# Antibody Fv variants against HypC

The target is the hydrogenase assembly protein HypC from Candidatus Komeilibacteria, or possibly one domain of it: MCFTIPRKIVSVHGTVAVLEDGTEADIEGIPGCRPDDYLFVTSGIAIERIDKDDGDASRRLIKKTYVEISNRN

The starting Fv, numbered sequentially along each chain, is: VH: QVQLVQSGGGLVQPGGSLRVSCAASGFTDDVNWMDWVRQAPGKGFEWVGRSIVYRNEYTTEYAASVRGRFTISRHTSEDLLYLELNTVKTEDTAVYFCARWELLRTSGGRVHGAFSIWGQGTMVTVSS VL: DIQMTQSPSSVSASVGDRVIITCRASQGINTKLAWYQQKPGRAPRLLIYDASNLASGVPSRFSGRGSGTEFTLTINSLQPEDFATYYCQQRLILPFTFGGGTKVEIK

The two are predicted to dock like this:
């Protein structure tokens, strides 16, 4: 099973956000990116920003679903 | 100046367990990524996994080939990175490198990460 | 996973030669590619990051080019210390993956 999950921003450098996994996303079209916010990223390009609280909640929901599926196998 | 010194390794039987250690010094960053990368004898490299320290959070990522069998952990106060190899297979035979992922500057105020600092490598041999 | 294909697997060359090593990604990776040099029994060394940027202390005879799926590492005037194996690595997404290596040998 494959989930698309938002990635946490750990730092911002010009038009680049560095994500929690150490990879980068181009944020040129996304205003307001700050550390601890989250990004949906495809092929190194940010497509949507989620603020910290919503991103934390989304990550918990995705993680819970994955654990429940894994436990049934 | 950051240096990575490895220890541990050796011979282990299939199904057994072994620990490889990596001592890091000179780290000053608020976020750091430390990875394990392995190289089978006479072959290229395979990324094994990553530890991420950001603020007070610790997370890990693993390659599919080792997920569920290997564990990456850190001793937070002593700058030690561990790789625990459990339920090992003959295909786990390799030199295991720890490596630091550093953010390097590029033009325009941008950065890109790369493995800029490597440990000396530790041989793990899985054989009956 | 993104597959990285390197060519040639080996090359015999003389000091002073120009050596070109190619790396191909199975899908677009923008410029998220690094080159490493490894000598026998040693850890790899970062040579090039972001496809074309020289790492600290790397001689200017090394250069990198490319974006998308096709990349090259060029050694413009081969020196005795350049006999080694060279690896490309994509670092767009986890798991990071490496090319199979190109061994540069003295002729």

Nothing here is measured in an experiment; all structures and binding effects are computational predictions.

## Variant 1

Tyrosine in place of both VH Gly109 and VL Arg91 is predicted to be deleterious relative to the starting design, the first reference. In CDR-L3, Tyr91 gives up arginine's salt bridge with target Glu24 and only grazes Thr23. In CDR-H3, Tyr109 brushes target His13, much as glycine does. VL Lys32 and Leu94 gain contact with target Glu24 and Asp21 respectively, while VH Arg110 leaves Val16. Neither ring finds a snug site, though their effects cannot be separated.

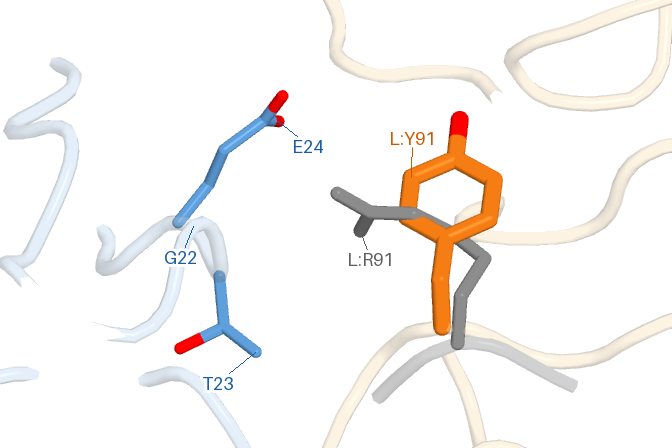
Tyrosine in place of VL Arg91 near target Gly22, Thr23 and Glu24, with the old side chain gray, the new one orange and target residues blue. These views use one predicted model apiece and draw its polar contacts as dashes; the text goes by what most predictions agree on, which may be fewer bonds.

## Variant 2

With valine in place of VH Ile52 and tyrosine in place of VL Leu92, the Fv is much less likely to bind, by the model. In the reference, Ile52 (CDR-H2) rests against target Glu20 and Leu92 (CDR-L3) against Ser43, both loop residues. The variant has no reliable docked arrangement, so lost reach at one site or excess bulk at the other remains conjecture.

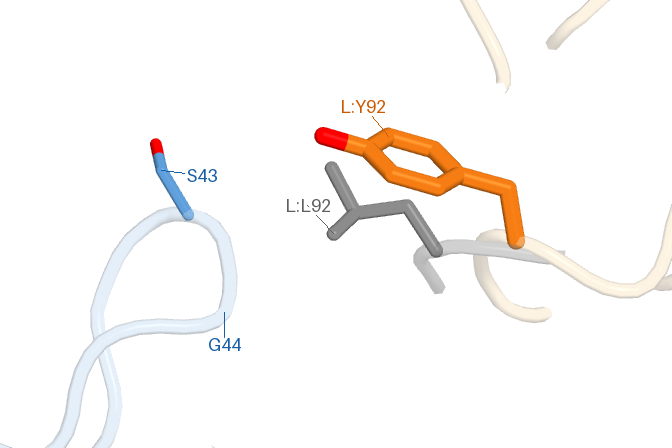
Tyrosine in place of VL Leu92, near target Ser43 and Gly44.

## Variant 3

Lysine in place of VH Arg50, together with aspartate in place of VH Gly113, is computed to be strongly unfavorable. Arg50 (CDR-H2) normally hydrogen-bonds to the backbone of target Asp21, and the Gly113 backbone (CDR-H3) to target Glu24. The model cannot place this variant with confidence. Lysine may be a poor substitute for the longer guanidinium-tipped side chain, and aspartate could repel Glu24.

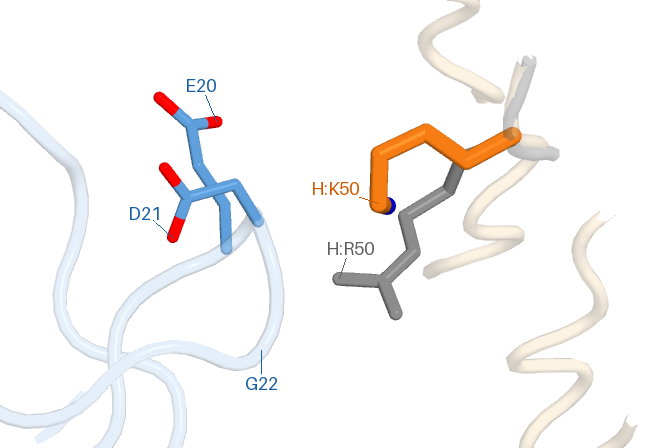
Lysine in place of VH Arg50, overlaid on the reference pose near target Glu20, Asp21 and Gly22.

## Variant 4

The modelled interaction gets much weaker with asparagine in place of VH Gly113 and lysine in place of VL Phe96. No trustworthy complex emerges. In the reference, Phe96 (CDR-L3) lies against target Thr23, next to the Glu24 that Gly113 bonds to. A charge may suit that packing site poorly. Both replacements of Gly113 accompany large losses, hinting at little room for a side chain, but neither is tested alone.

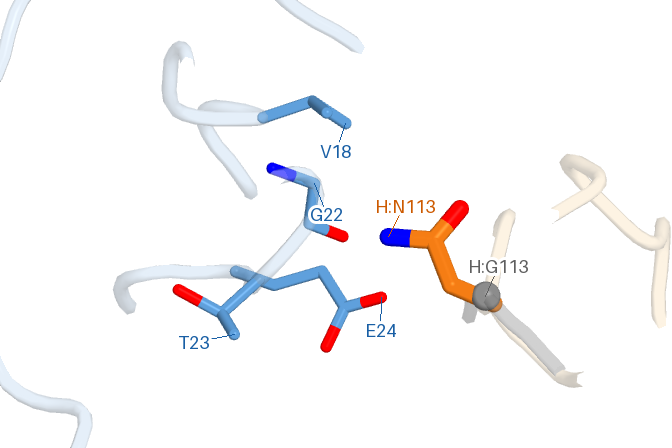
Asparagine in place of VH Gly113, overlaid on the reference pose near target Val18, Gly22, Thr23 and Glu24.

## Variant 5

Serine in place of VL Arg91 is predicted to be beneficial, and this variant becomes the reference. The salt bridge from position 91 to target Glu24 disappears, and serine makes no lasting contact of its own. However, VH Ile52 and VL Leu94 both now lean on target Asp21. A small side chain may let the surrounding loops settle closer, while VL Lys32 still offers Glu24 a positive partner. Tyrosine also removes the bridge in variant 1, but remains bulky and comes with another replacement.

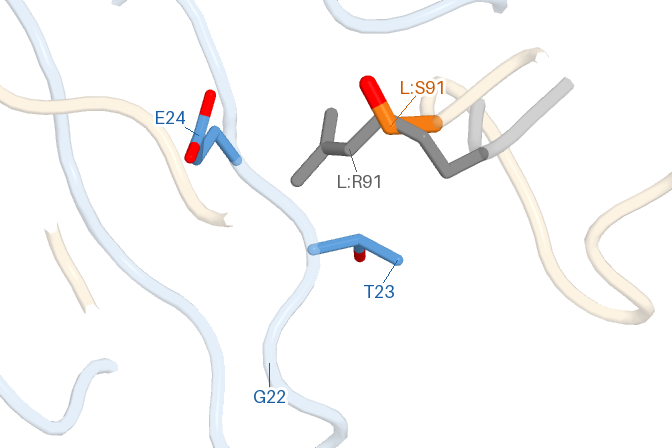
Serine in place of VL Arg91, near target Gly22, Thr23 and Glu24.

## Variant 6

Valine in place of VH Leu103 makes binding much less likely, by the model. Either side chain at this CDR-H3 position touches Val18 on a target strand, and the variant even adds contacts from VH Val31 to target Val10 and from VH Val111 to Val16. Yet VL Lys32 loses its salt bridge with target Glu24. The shorter, β-branched valine may shift the Fv enough to disrupt that pairing.

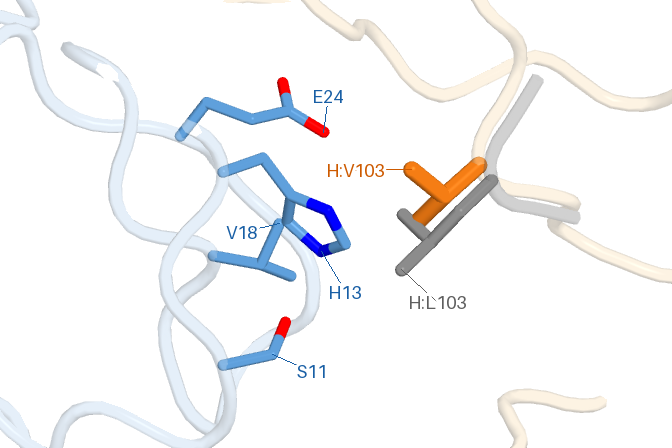
Valine in place of VH Leu103, near target Ser11, His13, Val18 and Glu24.

## Variant 7

Lysine in place of VH Tyr54 and proline in place of VH Arg55 are jointly predicted to be highly deleterious. In CDR-H2, Tyr54 covers target Lys8 and Val10 and hydrogen-bonds to Asp36, whereas lysine merely skims Val10. Proline drops arginine's salt bridge with Asp36. VH Ile52 also leaves target Asp21, although VH Val31 reaches Val10. Loss of the ring, like charges near target Lys8 and a constrained backbone could all contribute.

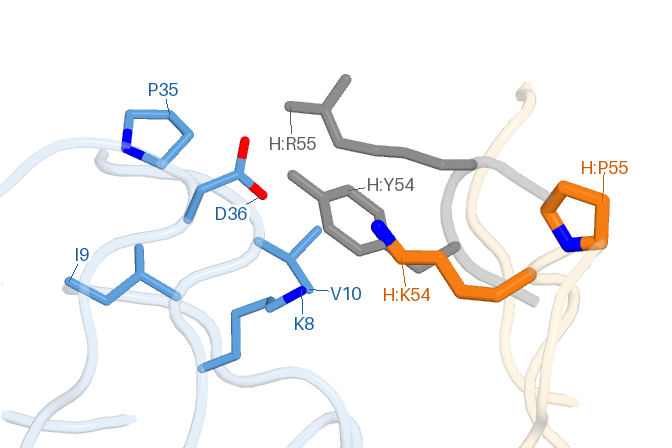
Lysine in place of VH Tyr54 and proline in place of VH Arg55, near target Lys8, Val10 and Asp36.

## Variant 8

Glutamate in place of VH Asp30 is predicted to be neutral, so the reference stays. Neither residue at this CDR-H1 position engages the target consistently. Keeping the charge while adding a methylene group apparently matters little here.

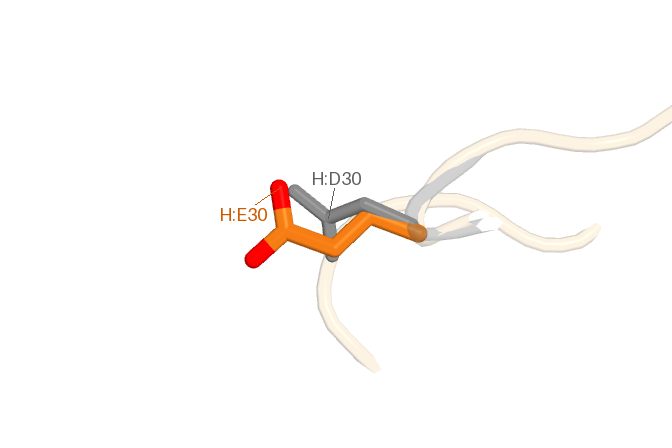
Glutamate in place of VH Asp30, with no target residue close enough to show.

## Variant 9

Histidine in place of VH Arg50, combined with tyrosine in place of VL Lys32, greatly weakens the modelled interaction. The reference uses Arg50 to bond to the backbone of target Asp21, and Lys32 (CDR-L1) to pair with Glu24. The variant's docking is too uncertain to assign contacts. Removing positive charge from both sites plausibly suits this acidic stretch poorly, but the individual costs are unknown.

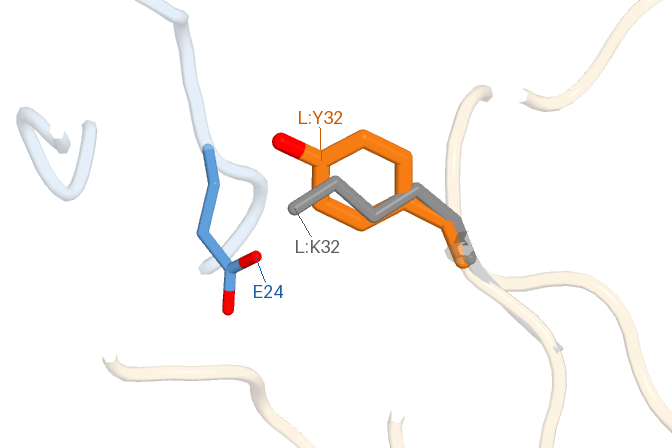
Tyrosine in place of VL Lys32, overlaid on the reference pose near target Glu24.

## Variant 10

Aspartate in place of VH Thr106 is computed to be unfavorable. This CDR-H3 position has no stable target contact before or after, but its neighbors change. VH Arg110 trades packing against target Val16 for a hydrogen bond to Thr15, and VH His112 loses touch with target Glu24. The new charge may act indirectly by reshaping the loop.

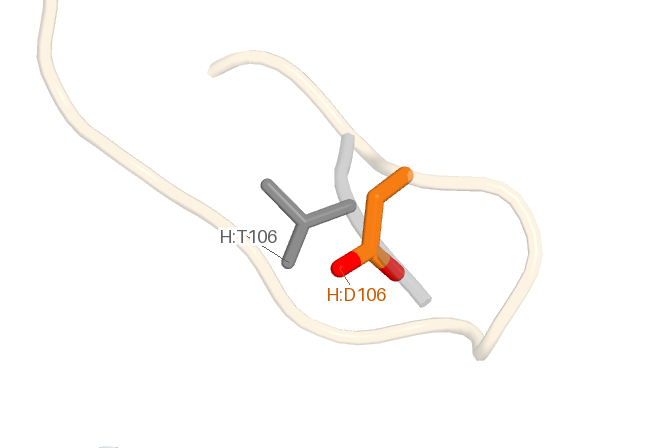
Aspartate in place of VH Thr106, with no target residue within drawing range.

## Variant 11

With histidine in place of VH Arg55 and proline in place of VH Arg105, the modelled interaction gets stronger, and both replacements carry forward into the new reference. His55 gives up the salt bridge to target Asp36 and finds no steady partner. Position 105, in CDR-H3, has none with either residue. The contacts do not explain the gain. Proline might stiffen the loop usefully, but neither replacement can be credited alone.

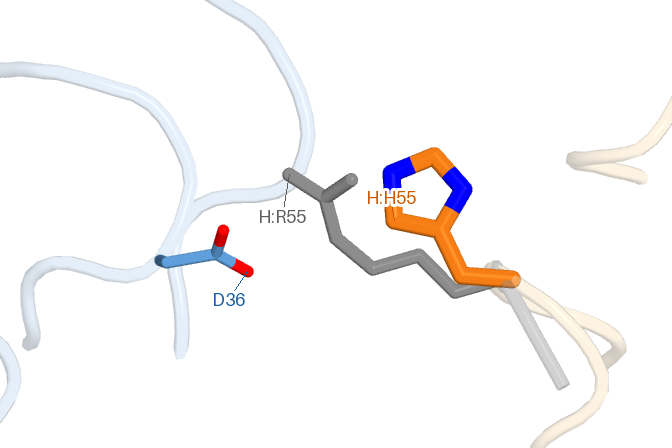
Histidine in place of VH Arg55, near target Asp36.

## Variant 12

Serine in place of VH Gly108 leaves predicted binding essentially unchanged and is not kept. Both residues make only glancing contact with Gly14 in a target loop. This part of CDR-H3 seems to accept a small polar side chain without benefiting from it.

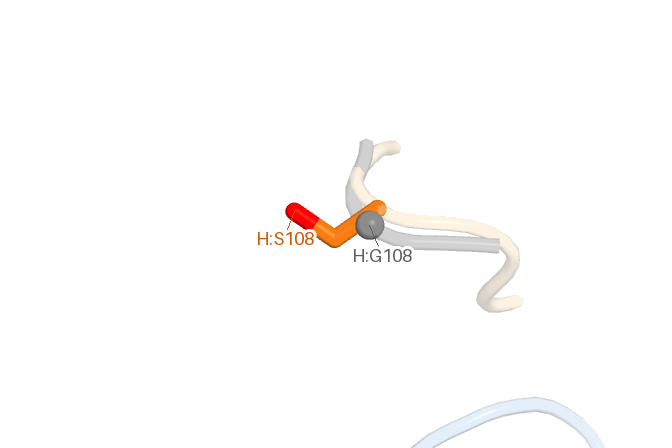
Serine in place of VH Gly108, with no target residue drawn nearby.

## Variant 13

Lysine in place of VH His55, along with proline in place of VH Val111, is computed to be very unfavorable. Lys55 restores a salt bridge to target Asp36, and Pro111 (CDR-H3) retains valine's contact with His13. Elsewhere in VH, packing is lost between Ile52 and target Asp21, Tyr54 and Asp36, and His112 and Glu24. Either replacement might displace its loop, and the recovered charge pair does not appear to compensate.

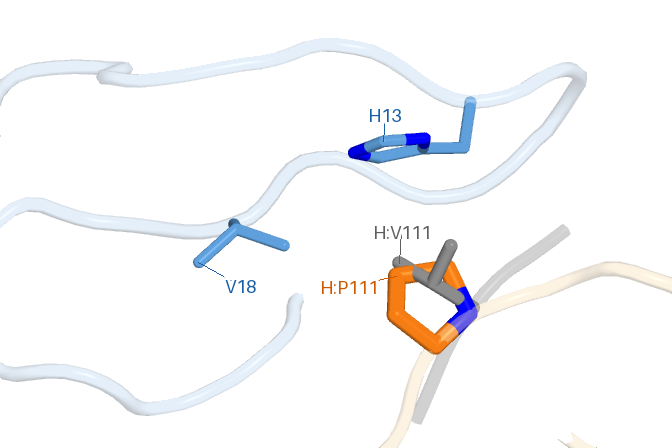
Proline in place of VH Val111, near target His13 and Val18.

## Variant 14

Phenylalanine in place of VH Tyr54 and isoleucine in place of VH Gly109 together make the Fv less likely to bind, by the model. Phe54 still covers target Lys8 and Val10, but loses both the hydrogen bond and the packing with Asp36. Ile109 sits more firmly against target His13 and Gly14 than glycine does, while VH Ile52 leaves Glu20. The missing hydroxyl is a plausible cause, though bulk at position 109 also accompanies the loss in variant 1.

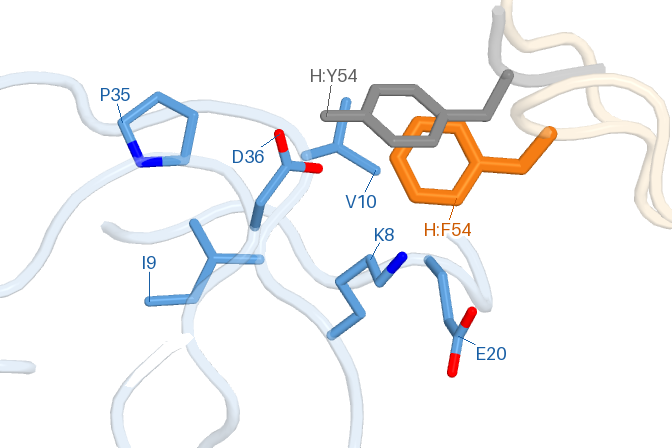
Phenylalanine in place of VH Tyr54, near target Lys8, Val10 and Asp36.

## Variant 15

Lysine in place of VH Ile52 is predicted to be deleterious. It keeps contact with target Glu20 and adds a salt bridge there, and VH Trp33 gains packing against the same residue. However, isoleucine's contact with target Asp21 is gone. A branched hydrophobic side chain may fit this loop better than a flexible, charged one that is costly to desolvate.

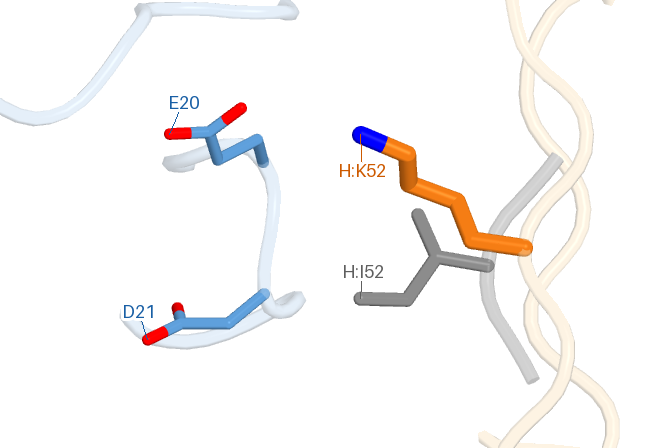
Lysine in place of VH Ile52, near target Glu20 and Asp21.

## The final design

Variant 11 is the best overall, with serine in place of VL Arg91, histidine in place of VH Arg55 and proline in place of VH Arg105. Its interface is modelled with confidence, and it is predicted to bind far better than the starting Fv.

Its sequence is: VH: QVQLVQSGGGLVQPGGSLRVSCAASGFTDDVNWMDWVRQAPGKGFEWVGRSIVYHNEYTTEYAASVRGRFTISRHTSEDLLYLELNTVKTEDTAVYFCARWELLPTSGGRVHGAFSIWGQGTMVTVSS VL: DIQMTQSPSSVSASVGDRVIITCRASQGINTKLAWYQQKPGRAPRLLIYDASNLASGVPSRFSGRGSGTEFTLTINSLQPEDFATYYCQQSLILPFTFGGGTKVEIK

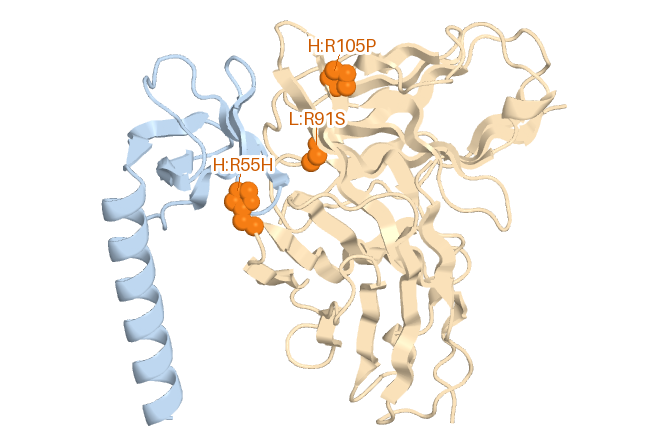
The final complex, with the target pale blue, the Fv pale orange and side chains that differ from the start as orange spheres.

## What the predictions favor against HypC

The interface centers on target Glu20 through Glu24. VH Trp33, Arg50 and Trp101 hydrogen-bond to the backbone of this stretch, while hydrophobic VH Ile52, VL Leu94 and VL Phe96 rest against it. Target Glu24 takes a positive partner in VL Lys32 and a backbone bond from VH Gly113.

On the neighboring strands, the predictions favor leucine over valine at VH 103, facing target Val18. The preferred design also keeps VH Tyr54, with its ring against target Lys8 and Val10 and its hydroxyl at Asp36. VH Glu57 pairs with target Lys8, and VH Arg110 and Val111 meet Val16 and His13.

Packing appears to matter more than adding salt bridges: small serine is preferred to arginine at VL 91, isoleucine is preferred to lysine at VH 52, and the best design has no bridge from VH 55. The predictions argue against aspartate at VH 106. Less certainly, since the evidence comes from paired replacements, they discourage bulk at VH 109, proline at VH 111, and changes to VH Arg50, Tyr54 and Gly113 or VL Lys32 and Phe96.